Mutating a minibinder against an AP2 domain-containing protein

The surface this binder covers, on an AP2 domain-containing protein from Bacillota, is built from helices, strands and loops. It carries many arginines and lysines, along with tyrosines, exposed backbone and a hydrophobic patch of methionine and isoleucine. The binder, an 84-residue helical miniprotein, meets it mainly through its third and fourth helices and nearby loops.

Target sequence: MGKPIDLTGNRFGRLTVIQATSKRSSQGDVYWECVCDCGKSVVVNGKSLRSSGQRSCGCLQREWADSQHNRRTHDGSKERLFRVWRGMIDRCYYPSHNRYQDYGGRGIYICPEWRHDYAAFRKWAMSNGYDENAPRGTCTIDRINVDGPYSPENCRWVTMKIQAINKRKKVC

Starting binder: SPEAEEIRRLIRIFKKAAKKYFKKYANKDGKLKPKLMTEFLLALAKKQGIQADPEQLDYAVEDFSDTGHYTIDEAEELITNLLN

Predicted complex (target, then binder):
Amino acid sequence: MGKPIDLTGNRFGRLTVIQATSKRSSQGDVYWECVCDCGKSVVVNGKSLRSSGQRSCGCLQREWADSQHNRRTHDGSKERLFRVWRGMIDRCYYPSHNRYQDYGGRGIYICPEWRHDYAAFRKWAMSNGYDENAPRGTCTIDRINVDGPYSPENCRWVTMKIQAINKRKKVC
Amino acid sequence: SPEAEEIRRLIRIFKKAAKKYFKKYANKDGKLKPKLMTEFLLALAKKQGIQADPEQLDYAVEDFSDTGHYTIDEAEELITNLLN
Repeated sequence: MGKPIDLTGNRFGRLTVIQATSKRSSQGDVYWECVCDCGKSVVVNGKSLRSSGQRSCGCLQREWADSQHNRRTHDGSKERLFRVWRGMIDRCYYPSHNRYQDYGGRGIYICPEWRHDYAAFRKWAMSNGYDENAPRGTCTIDRINVDGPYSPENCRWVTMKIQAINKRKKVC
Repeated sequence: SPEAEEIRRLIRIFKKAAKKYFKKYANKDGKLKPKLMTEFLLALAKKQGIQADPEQLDYAVEDFSDTGHYTIDEAEELITNLLN
């Protein structure tokens, strides 16, 4: 019976570690009781916590799946806007993305309401100048303060042209 | 008009360069990854003395393709959309 690394009180994504349990893996790993920001409790292998393997009680994955499901019932997976939302997530949160250094690596983030809820992002976009009928590639999201996050207060829709050379961009 | 003529000239230049670029860098199915499409457009715009915002160009490239990869026809359509 080795001494486990004490994870009590640590945070891993949405999980806050409450206490060790008596549960062990076949390899002797300690399982920890955690409380998720969504209010649910989960028992998680400490190895998984330390290795980026588990960051929520499963709610993060369900929110993603539910957002995808809603899009599928309205044929949303084919929406041009879903790809915009997906692209923001990839640039801000996936280090393997070629533009990560310019976004997530700079601390650019997406406000929680949009990051976890495509429907919330879609509602904002449709109410704030997104033109789904624009020629493909020409109505793009723009951060007003280039050092600020993706949020309703810092985003707008602009007409993208290769020859758009002035600082001021047209709003859709 | 002179501006309309210049736009048509640039579209022809970009389309011709795209065909050459696809011959060199497209995969076995004749398709180009979005990253390579962005790199191509940025490099060619710079060569033509045209400014393009890399962030907005990434968005445009990501927005256009339903499958994440470009055929030559899709690339030419995007070129036309962005220059008109």

All structures and outcomes here are model predictions, and experiments might show different effects on binding. Each mutant is made from, and compared with, the working design, meaning the best one so far. Its mutations are carried forward only if it ranks better.

Mutant 1. In binder helix 3, Glu62 forms a salt bridge with target Arg91, while Asp63 pairs with target Arg80 and hydrogen-bonds to Arg83 and Gly137. What happens when Glu62→Gln and Asp63→Asn remove both charges? Result: The rank is about the same. Gln62 makes a backbone hydrogen bond to target Arg83, and Asn63 only grazes the surface. These salt bridges appear dispensable.

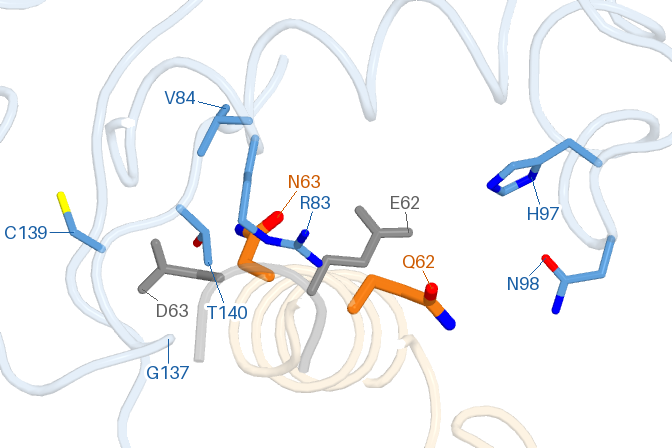
Glu62→Gln and Asp63→Asn near target Arg83, Val84 and Gly137, with old side chains gray, new ones orange and target residues blue. In every panel, a dashed line is a polar contact in that particular model; some don't hold up in repeat predictions, and the text doesn't count them.

Mutant 2. Lys35, in binder helix 2, rests against target Asn98. Does reversing its charge with Lys35→Asp matter? Result: The ranking hardly moves. Asp35 also rests against Asn98, which suggests that this contact with a neutral residue does not depend on charge.

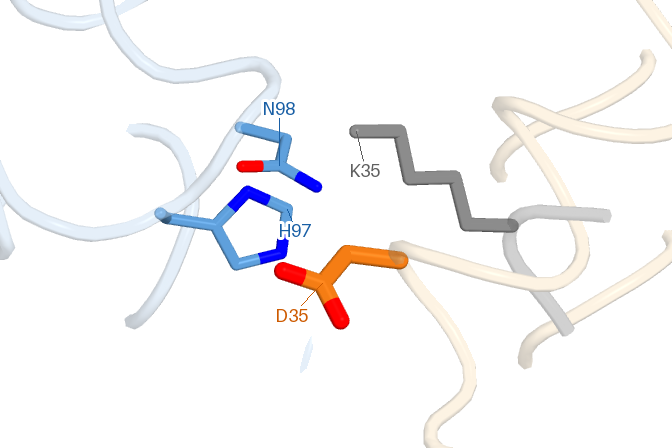
Lys35→Asp beside target His97 and Asn98.

Mutant 3. From a binder loop, Asp53 forms a salt bridge with target Lys169. How does Asp53→Tyr fare? Result: It ranks about level with the working design. Tyr53 finds no lasting partner on the target, so the lost ion pair probably contributes little, as is common for charges exposed to water.

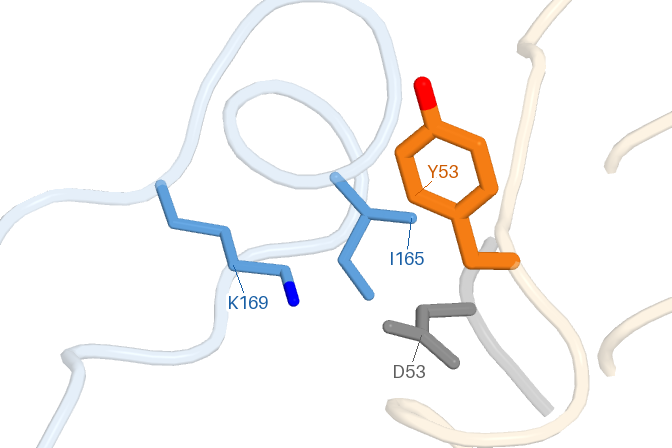
Asp53→Tyr with target Ile165 and Lys169.

Mutant 4. Ala60, in binder helix 3, lies against target Gly137. What does the longer, charged side chain of Ala60→Glu do? Result: The mutant ranks far worse. The binder cannot be placed reliably, so its new contacts are unknown. A plausible reason is that alanine sits close to the target backbone, leaving little room for a carboxylate and the water it needs.

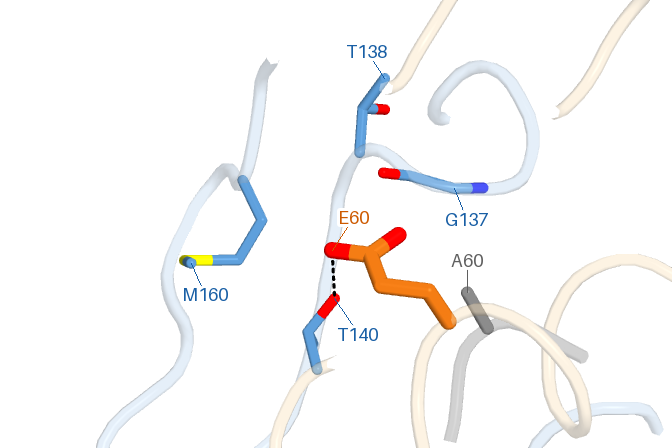
Ala60→Glu with target Gly137, Thr138, Thr140 and Met160.

Mutant 5. Binder Glu62 and Asp63 pair with target Arg91 and Arg80, respectively. What if Glu62→Asp shortens one and Asp63→Leu makes the other hydrophobic? Result: This combination ranks worse, and the modelled complex is too uncertain to read contacts from. Since the amides of mutant 1 are tolerated, charge loss alone is an unlikely cause. Leucine may suit these polar surroundings poorly, but the shorter acid could also be responsible.

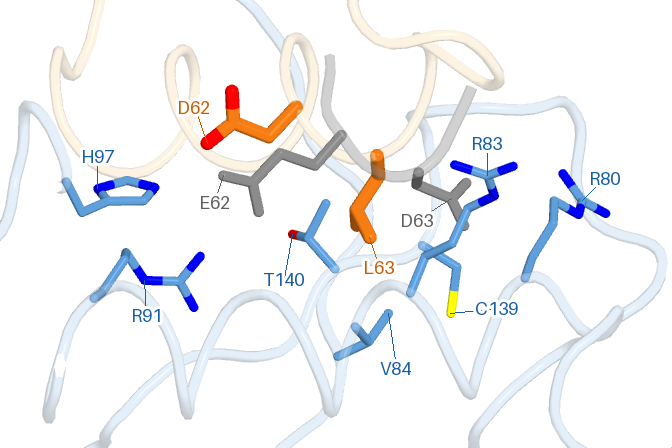
Glu62→Asp and Asp63→Leu with target Arg80, Arg83, Val84 and Arg91.

Mutant 6. Gln56, in binder helix 3, hydrogen-bonds to target Thr140, Asp142 and the Ile141 backbone, and touches Met160. How does the nonpolar Gln56→Met compare? Result: There is no real change in rank. Met56 keeps the contact with target Met160 and gives up the hydrogen bonds. Hydrophobic packing may compensate, since methionine is easier to remove from water than glutamine.

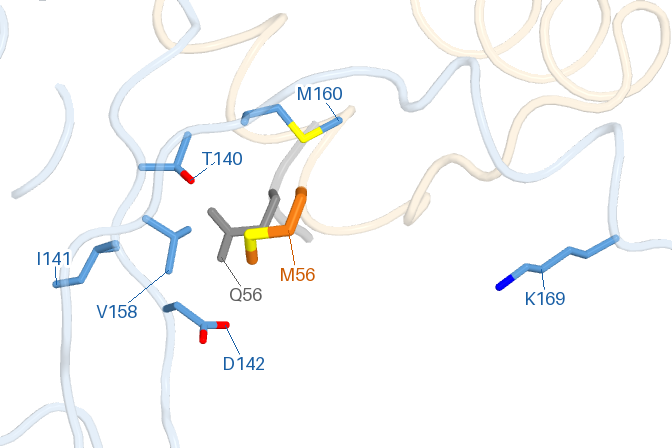
Gln56→Met among target Thr140, Ile141, Asp142 and Met160.

Mutant 7. Asp58, in binder helix 3, pairs with target Arg99, and the binder's terminal Asn84 brushes target Lys161. What follows from Asp58→Trp with Asn84→Val? Result: The rank stays much as it was. Trp58 lies against target Arg91, His97 and Arg99, while Val84 remains marginal. Packing by the broad indole ring may offset the lost salt bridge.

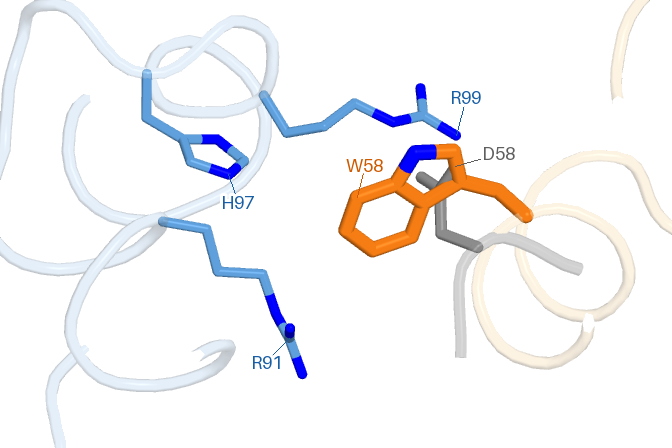
Asp58→Trp with target Arg91, His97 and Arg99.

Mutant 8. Binder Lys35 touches target Asn98, and Asp66, in the loop after binder helix 3, forms salt bridges with target Arg83 and Arg136. Where do Lys35→Thr and Asp66→Ile leave the design? Result: It ranks about the same. Thr35 still meets Asn98, and Ile66 leans on Arg136. Arginine offers a hydrocarbon stem as well as a charge, which may explain why a nonpolar neighbour is acceptable.

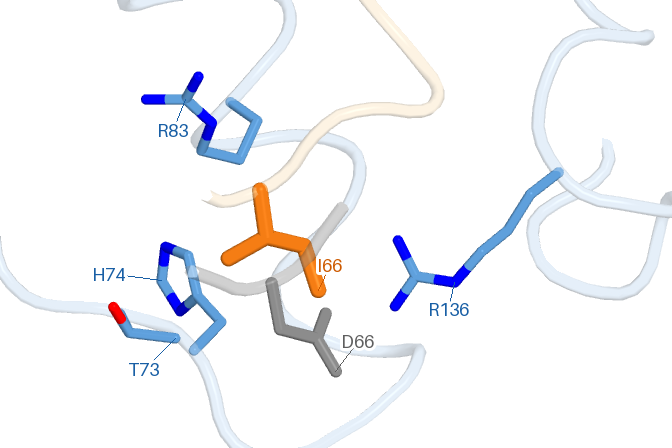
Asp66→Ile with target Thr73, His74, Arg83 and Arg136.

Mutant 9. Binder loop residue Ile50 touches target Ile162 and Gln163. Tyr59, in binder helix 3, lies against target Arg91, Thr140 and Ile141 and hydrogen-bonds to Tyr150. What is the effect of Ile50→Leu with Tyr59→Glu? Result: The mutant ranks far better and becomes the working design. Glu59 forms a salt bridge with target Arg91 and hydrogen bonds with Tyr103 and Tyr150. Leu50 keeps the same partners, while binder Leu41 now reaches target Ile162 and binder Gln51 bonds to target Gln163, backbone to backbone. A carboxylate seems well matched to a site lined with arginine and tyrosine hydroxyls, but the loop may also sit better, and neither mutation is tested alone.

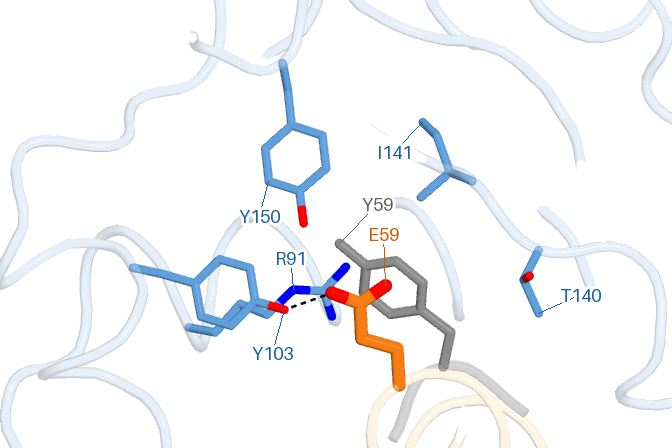
Tyr59→Glu among target Arg91, Tyr103, Thr140, Ile141 and Tyr150.

Mutant 10. Ala52, in a binder loop, and Leu83, in binder helix 4, both touch target Ile162. How do Ala52→Thr and Leu83→Ala fare together? Result: They rank worse. Thr52 only skims target Met160 and Ile162, Ala83 makes a backbone hydrogen bond to target Gln163, and binder Leu50 loses contact with Ile162. Thinner packing around that isoleucine is a likely cause, and either mutation could contribute.

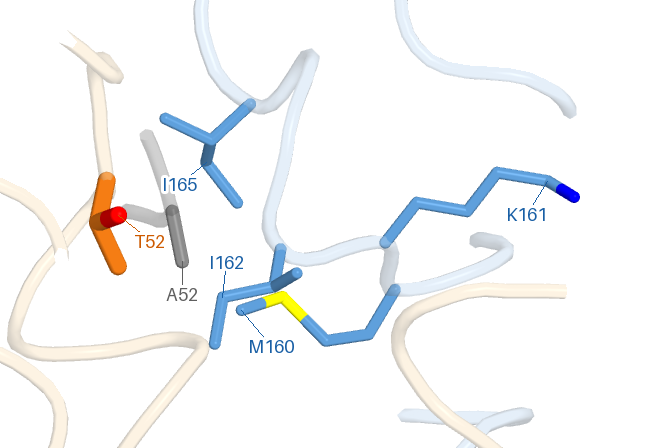
Ala52→Thr near target Met160, Lys161, Ile162 and Ile165.

Mutant 11. Binder Ala52 meets target Ile162 with only a methyl group for a side chain. What does Ala52→Trp do on its own? Result: The rank is far worse. Trp52 contacts target Met160 and Lys167 instead. Binder Leu41 comes away from target Ile162, binder Gln51 loses its backbone bond to target Gln163, and binder Asp53 ends up near the like charge of target Asp142. The bulky ring probably pushes the loop out of position.

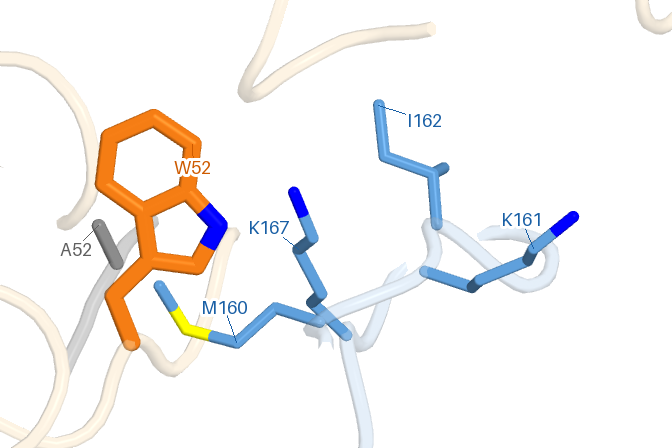
Ala52→Trp with target Met160, Ile162 and Lys167.

Mutant 12. In the working design, binder Asp63 rests on target Val84, and Glu77, in binder helix 4, just reaches target Arg136. Do Asp63→Asn and Glu77→Gly shift the ranking? Result: It is essentially unchanged. Asn63 stays against Val84, and Gly77 has no persistent target contact. As in mutant 1, a similarly sized amide appears able to stand in for Asp63.

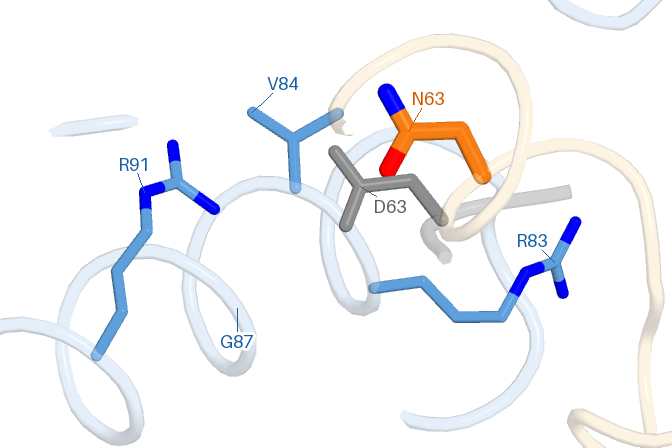
Asp63→Asn with target Arg83, Val84, Gly87 and Arg91.

Mutant 13. Asn81, in binder helix 4, touches target Pro135, hydrogen-bonds to the Arg136 backbone and uses its own backbone to bond to Lys161. How does Asn81→Tyr compare? Result: It ranks far worse. Tyr81 keeps the bond to target Lys161 and lies against that residue and Thr138, but the Pro135 and Arg136 contacts are gone. The short amide probably fastens this target loop at a distance that a long aromatic side chain cannot match.

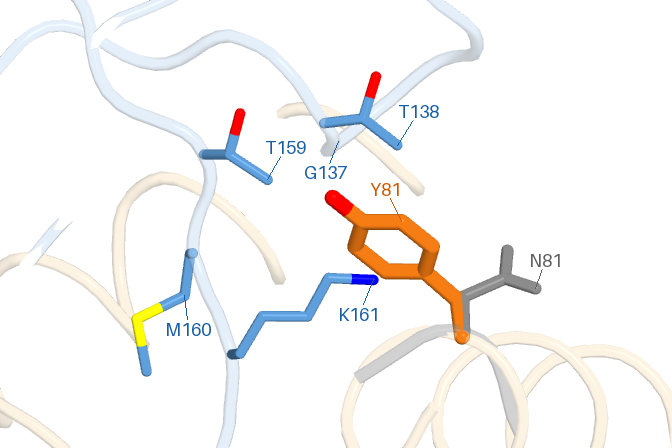
Asn81→Tyr near target Gly137, Thr138 and Lys161, with the old binder laid onto the new pose.

Mutant 14. Pro34, in binder helix 2, has no stable contact with the target. What comes of Pro34→Asn? Result: The mutant ranks better, and Asn34 joins the working design. It has no stable target contact either, although binder Ala60 now touches target Met160 and binder Phe64 touches target Gly137. Contacts at position 34 do not explain the gain. Replacing proline, which constrains the backbone, may let the helices settle differently.

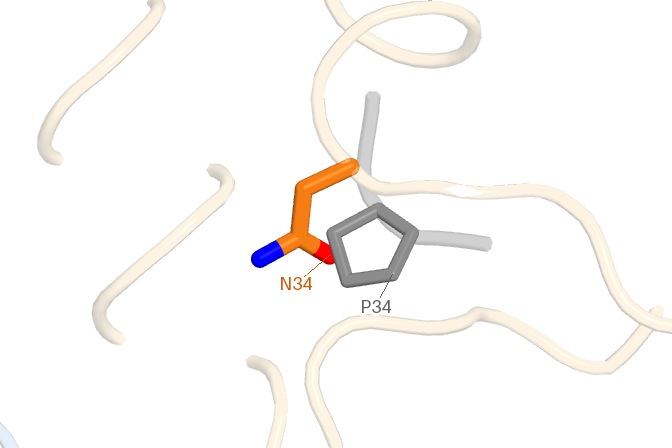
Pro34→Asn, with no target residue near enough to be drawn.

Mutant 15. Binder Asp58 pairs with target Arg99, and binder Asn81 contacts target Pro135, Arg136 and Lys161. What happens when Asp58→Gln accompanies Asn81→Tyr? Result: The pair ranks far worse. Gln58 makes only glancing contact with target Arg91, His97 and Arg99, and Tyr81 again leaves target Pro135 and Arg136 for Thr138. The tyrosine is the likelier cause, since it is costly alone in mutant 13 and position 58 accepts tryptophan in mutant 7.

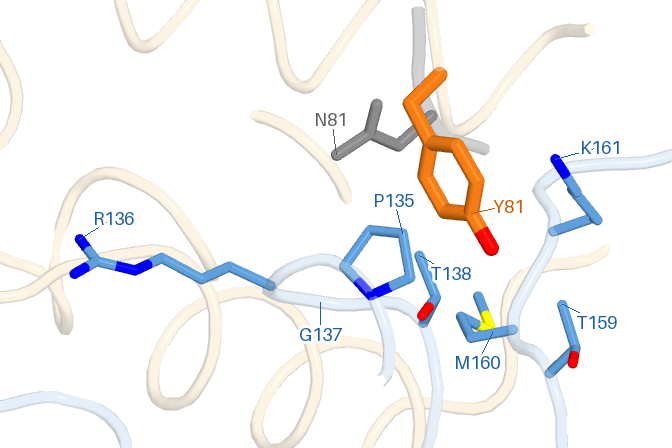
Asn81→Tyr with target Pro135, Arg136, Thr138 and Lys161.

Mutant 16. Leu57, in binder helix 3, sits against target Met160. Does switching to its isomer, Leu57→Ile, make a difference? Result: The design ranks far worse. Ile57 touches both Met160 and Ile162 on the target, while binder Glu55 loses contact with target Tyr103. Isoleucine branches next to the backbone and favors helices less than leucine does, so it may alter how helix 3 is seated.

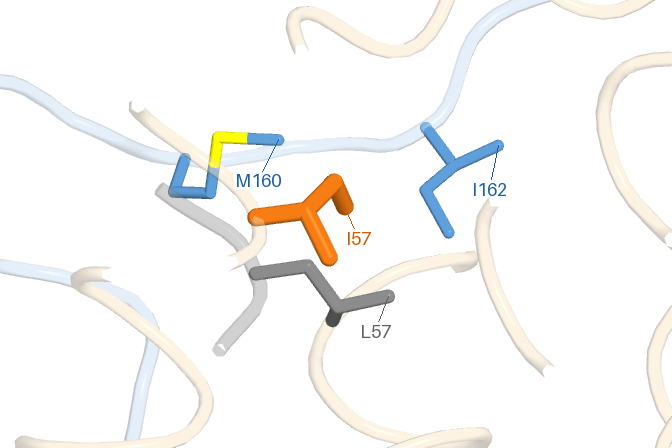
Leu57→Ile beside target Met160 and Ile162.

Mutant 17. What if Leu57→Met instead replaces the binder leucine at target Met160 with an unbranched chain? Result: This ranks worse than the working design, though the drop is smaller than with isoleucine. Met57 also reaches target Met160 and Ile162, and polar contacts along binder helix 3 rearrange. All three side chains are hydrophobic, so the preference probably reflects leucine's shape, with methionine perhaps paying for its flexibility.

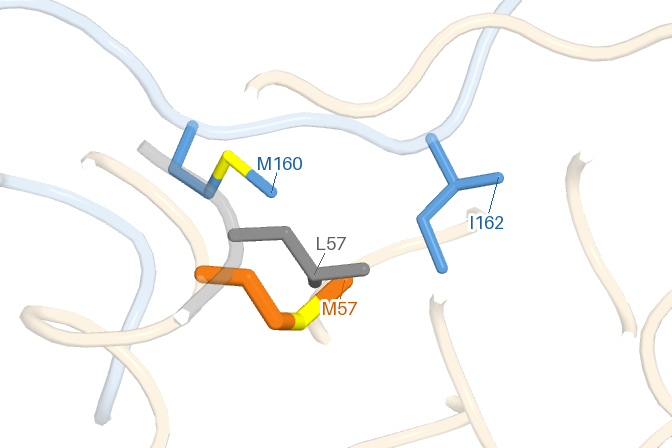
Leu57→Met beside target Met160 and Ile162.

Mutant 18. Phe64, at the end of binder helix 3, lies against target Arg136 and Gly137 and makes a backbone hydrogen bond to Arg136. What does removing its side chain with Phe64→Gly do? Result: The mutant ranks better and is carried forward. Gly64 scarcely meets those residues. Elsewhere, binder Glu55 gains a salt bridge with target Arg106 and binder Asp58 reaches target Arg91, while binder Glu55 and Glu59 lose their hydrogen bonds to target Tyr103. Similar shifts occur in mutant 17, so they do not explain the gain. Glycine may simply let the helix end fit more easily beside the target loop.

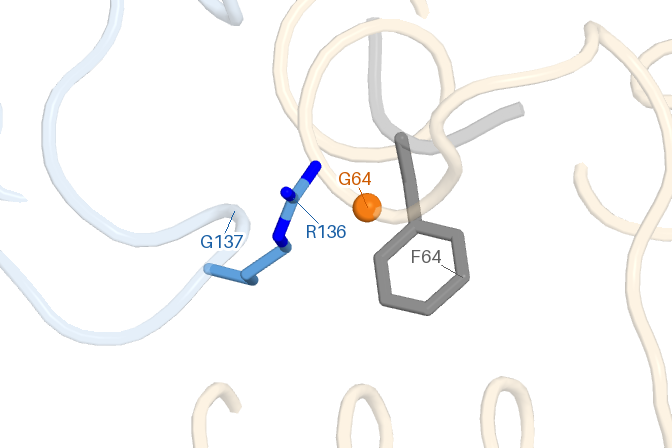
Phe64→Gly with target Arg136 and Gly137.

The best design overall carries Pro34→Asn, Ile50→Leu, Tyr59→Glu and Phe64→Gly. It ranks far better than the starting binder, and its interface is predicted with confidence.

Final binder: SPEAEEIRRLIRIFKKAAKKYFKKYANKDGKLKNKLMTEFLLALAKKQGLQADPEQLDEAVEDGSDTGHYTIDEAEELITNLLN

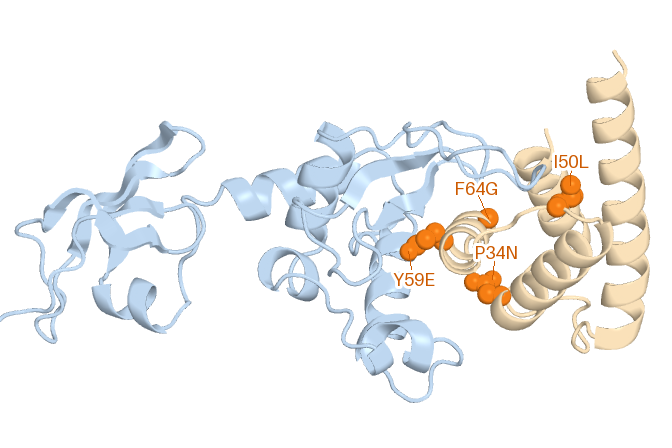
The whole final complex, with the target pale blue, the binder pale orange and side chains that differ from the start shown as orange spheres.

Against this target, the predictions favor a binder that lays an acidic helix across the arginines and tyrosines and fits closely around target Met160 and Ile162. The largest gain comes with glutamate at binder position 59, facing target Arg91 and Tyr150, together with leucine at position 50. At the hydrophobic patch, shape appears to matter as much as chemistry. Leucine is preferred at binder position 57 and alanine at 52, with binder Leu82 and Leu83 completing the modelled packing. Along the target loop from Pro135 to Gly137, the favored binder residues are small: alanine at 60, glycine at 64, and asparagine at 81 to bond to the target backbone. Away from the interface, asparagine is preferred to proline at binder position 34.

Binder positions 35, 53, 56, 58 and 66 accept quite different side chains with little predicted effect, and 62 and 63 accept amides, so a modelled salt bridge or hydrogen bond is not necessarily one the design depends on. The changes to avoid, according to the predictions, are tryptophan at 52, isoleucine or methionine at 57, glutamate at 60 and tyrosine at 81, along with the pairings of Thr52 with Ala83 and Asp62 with Leu63.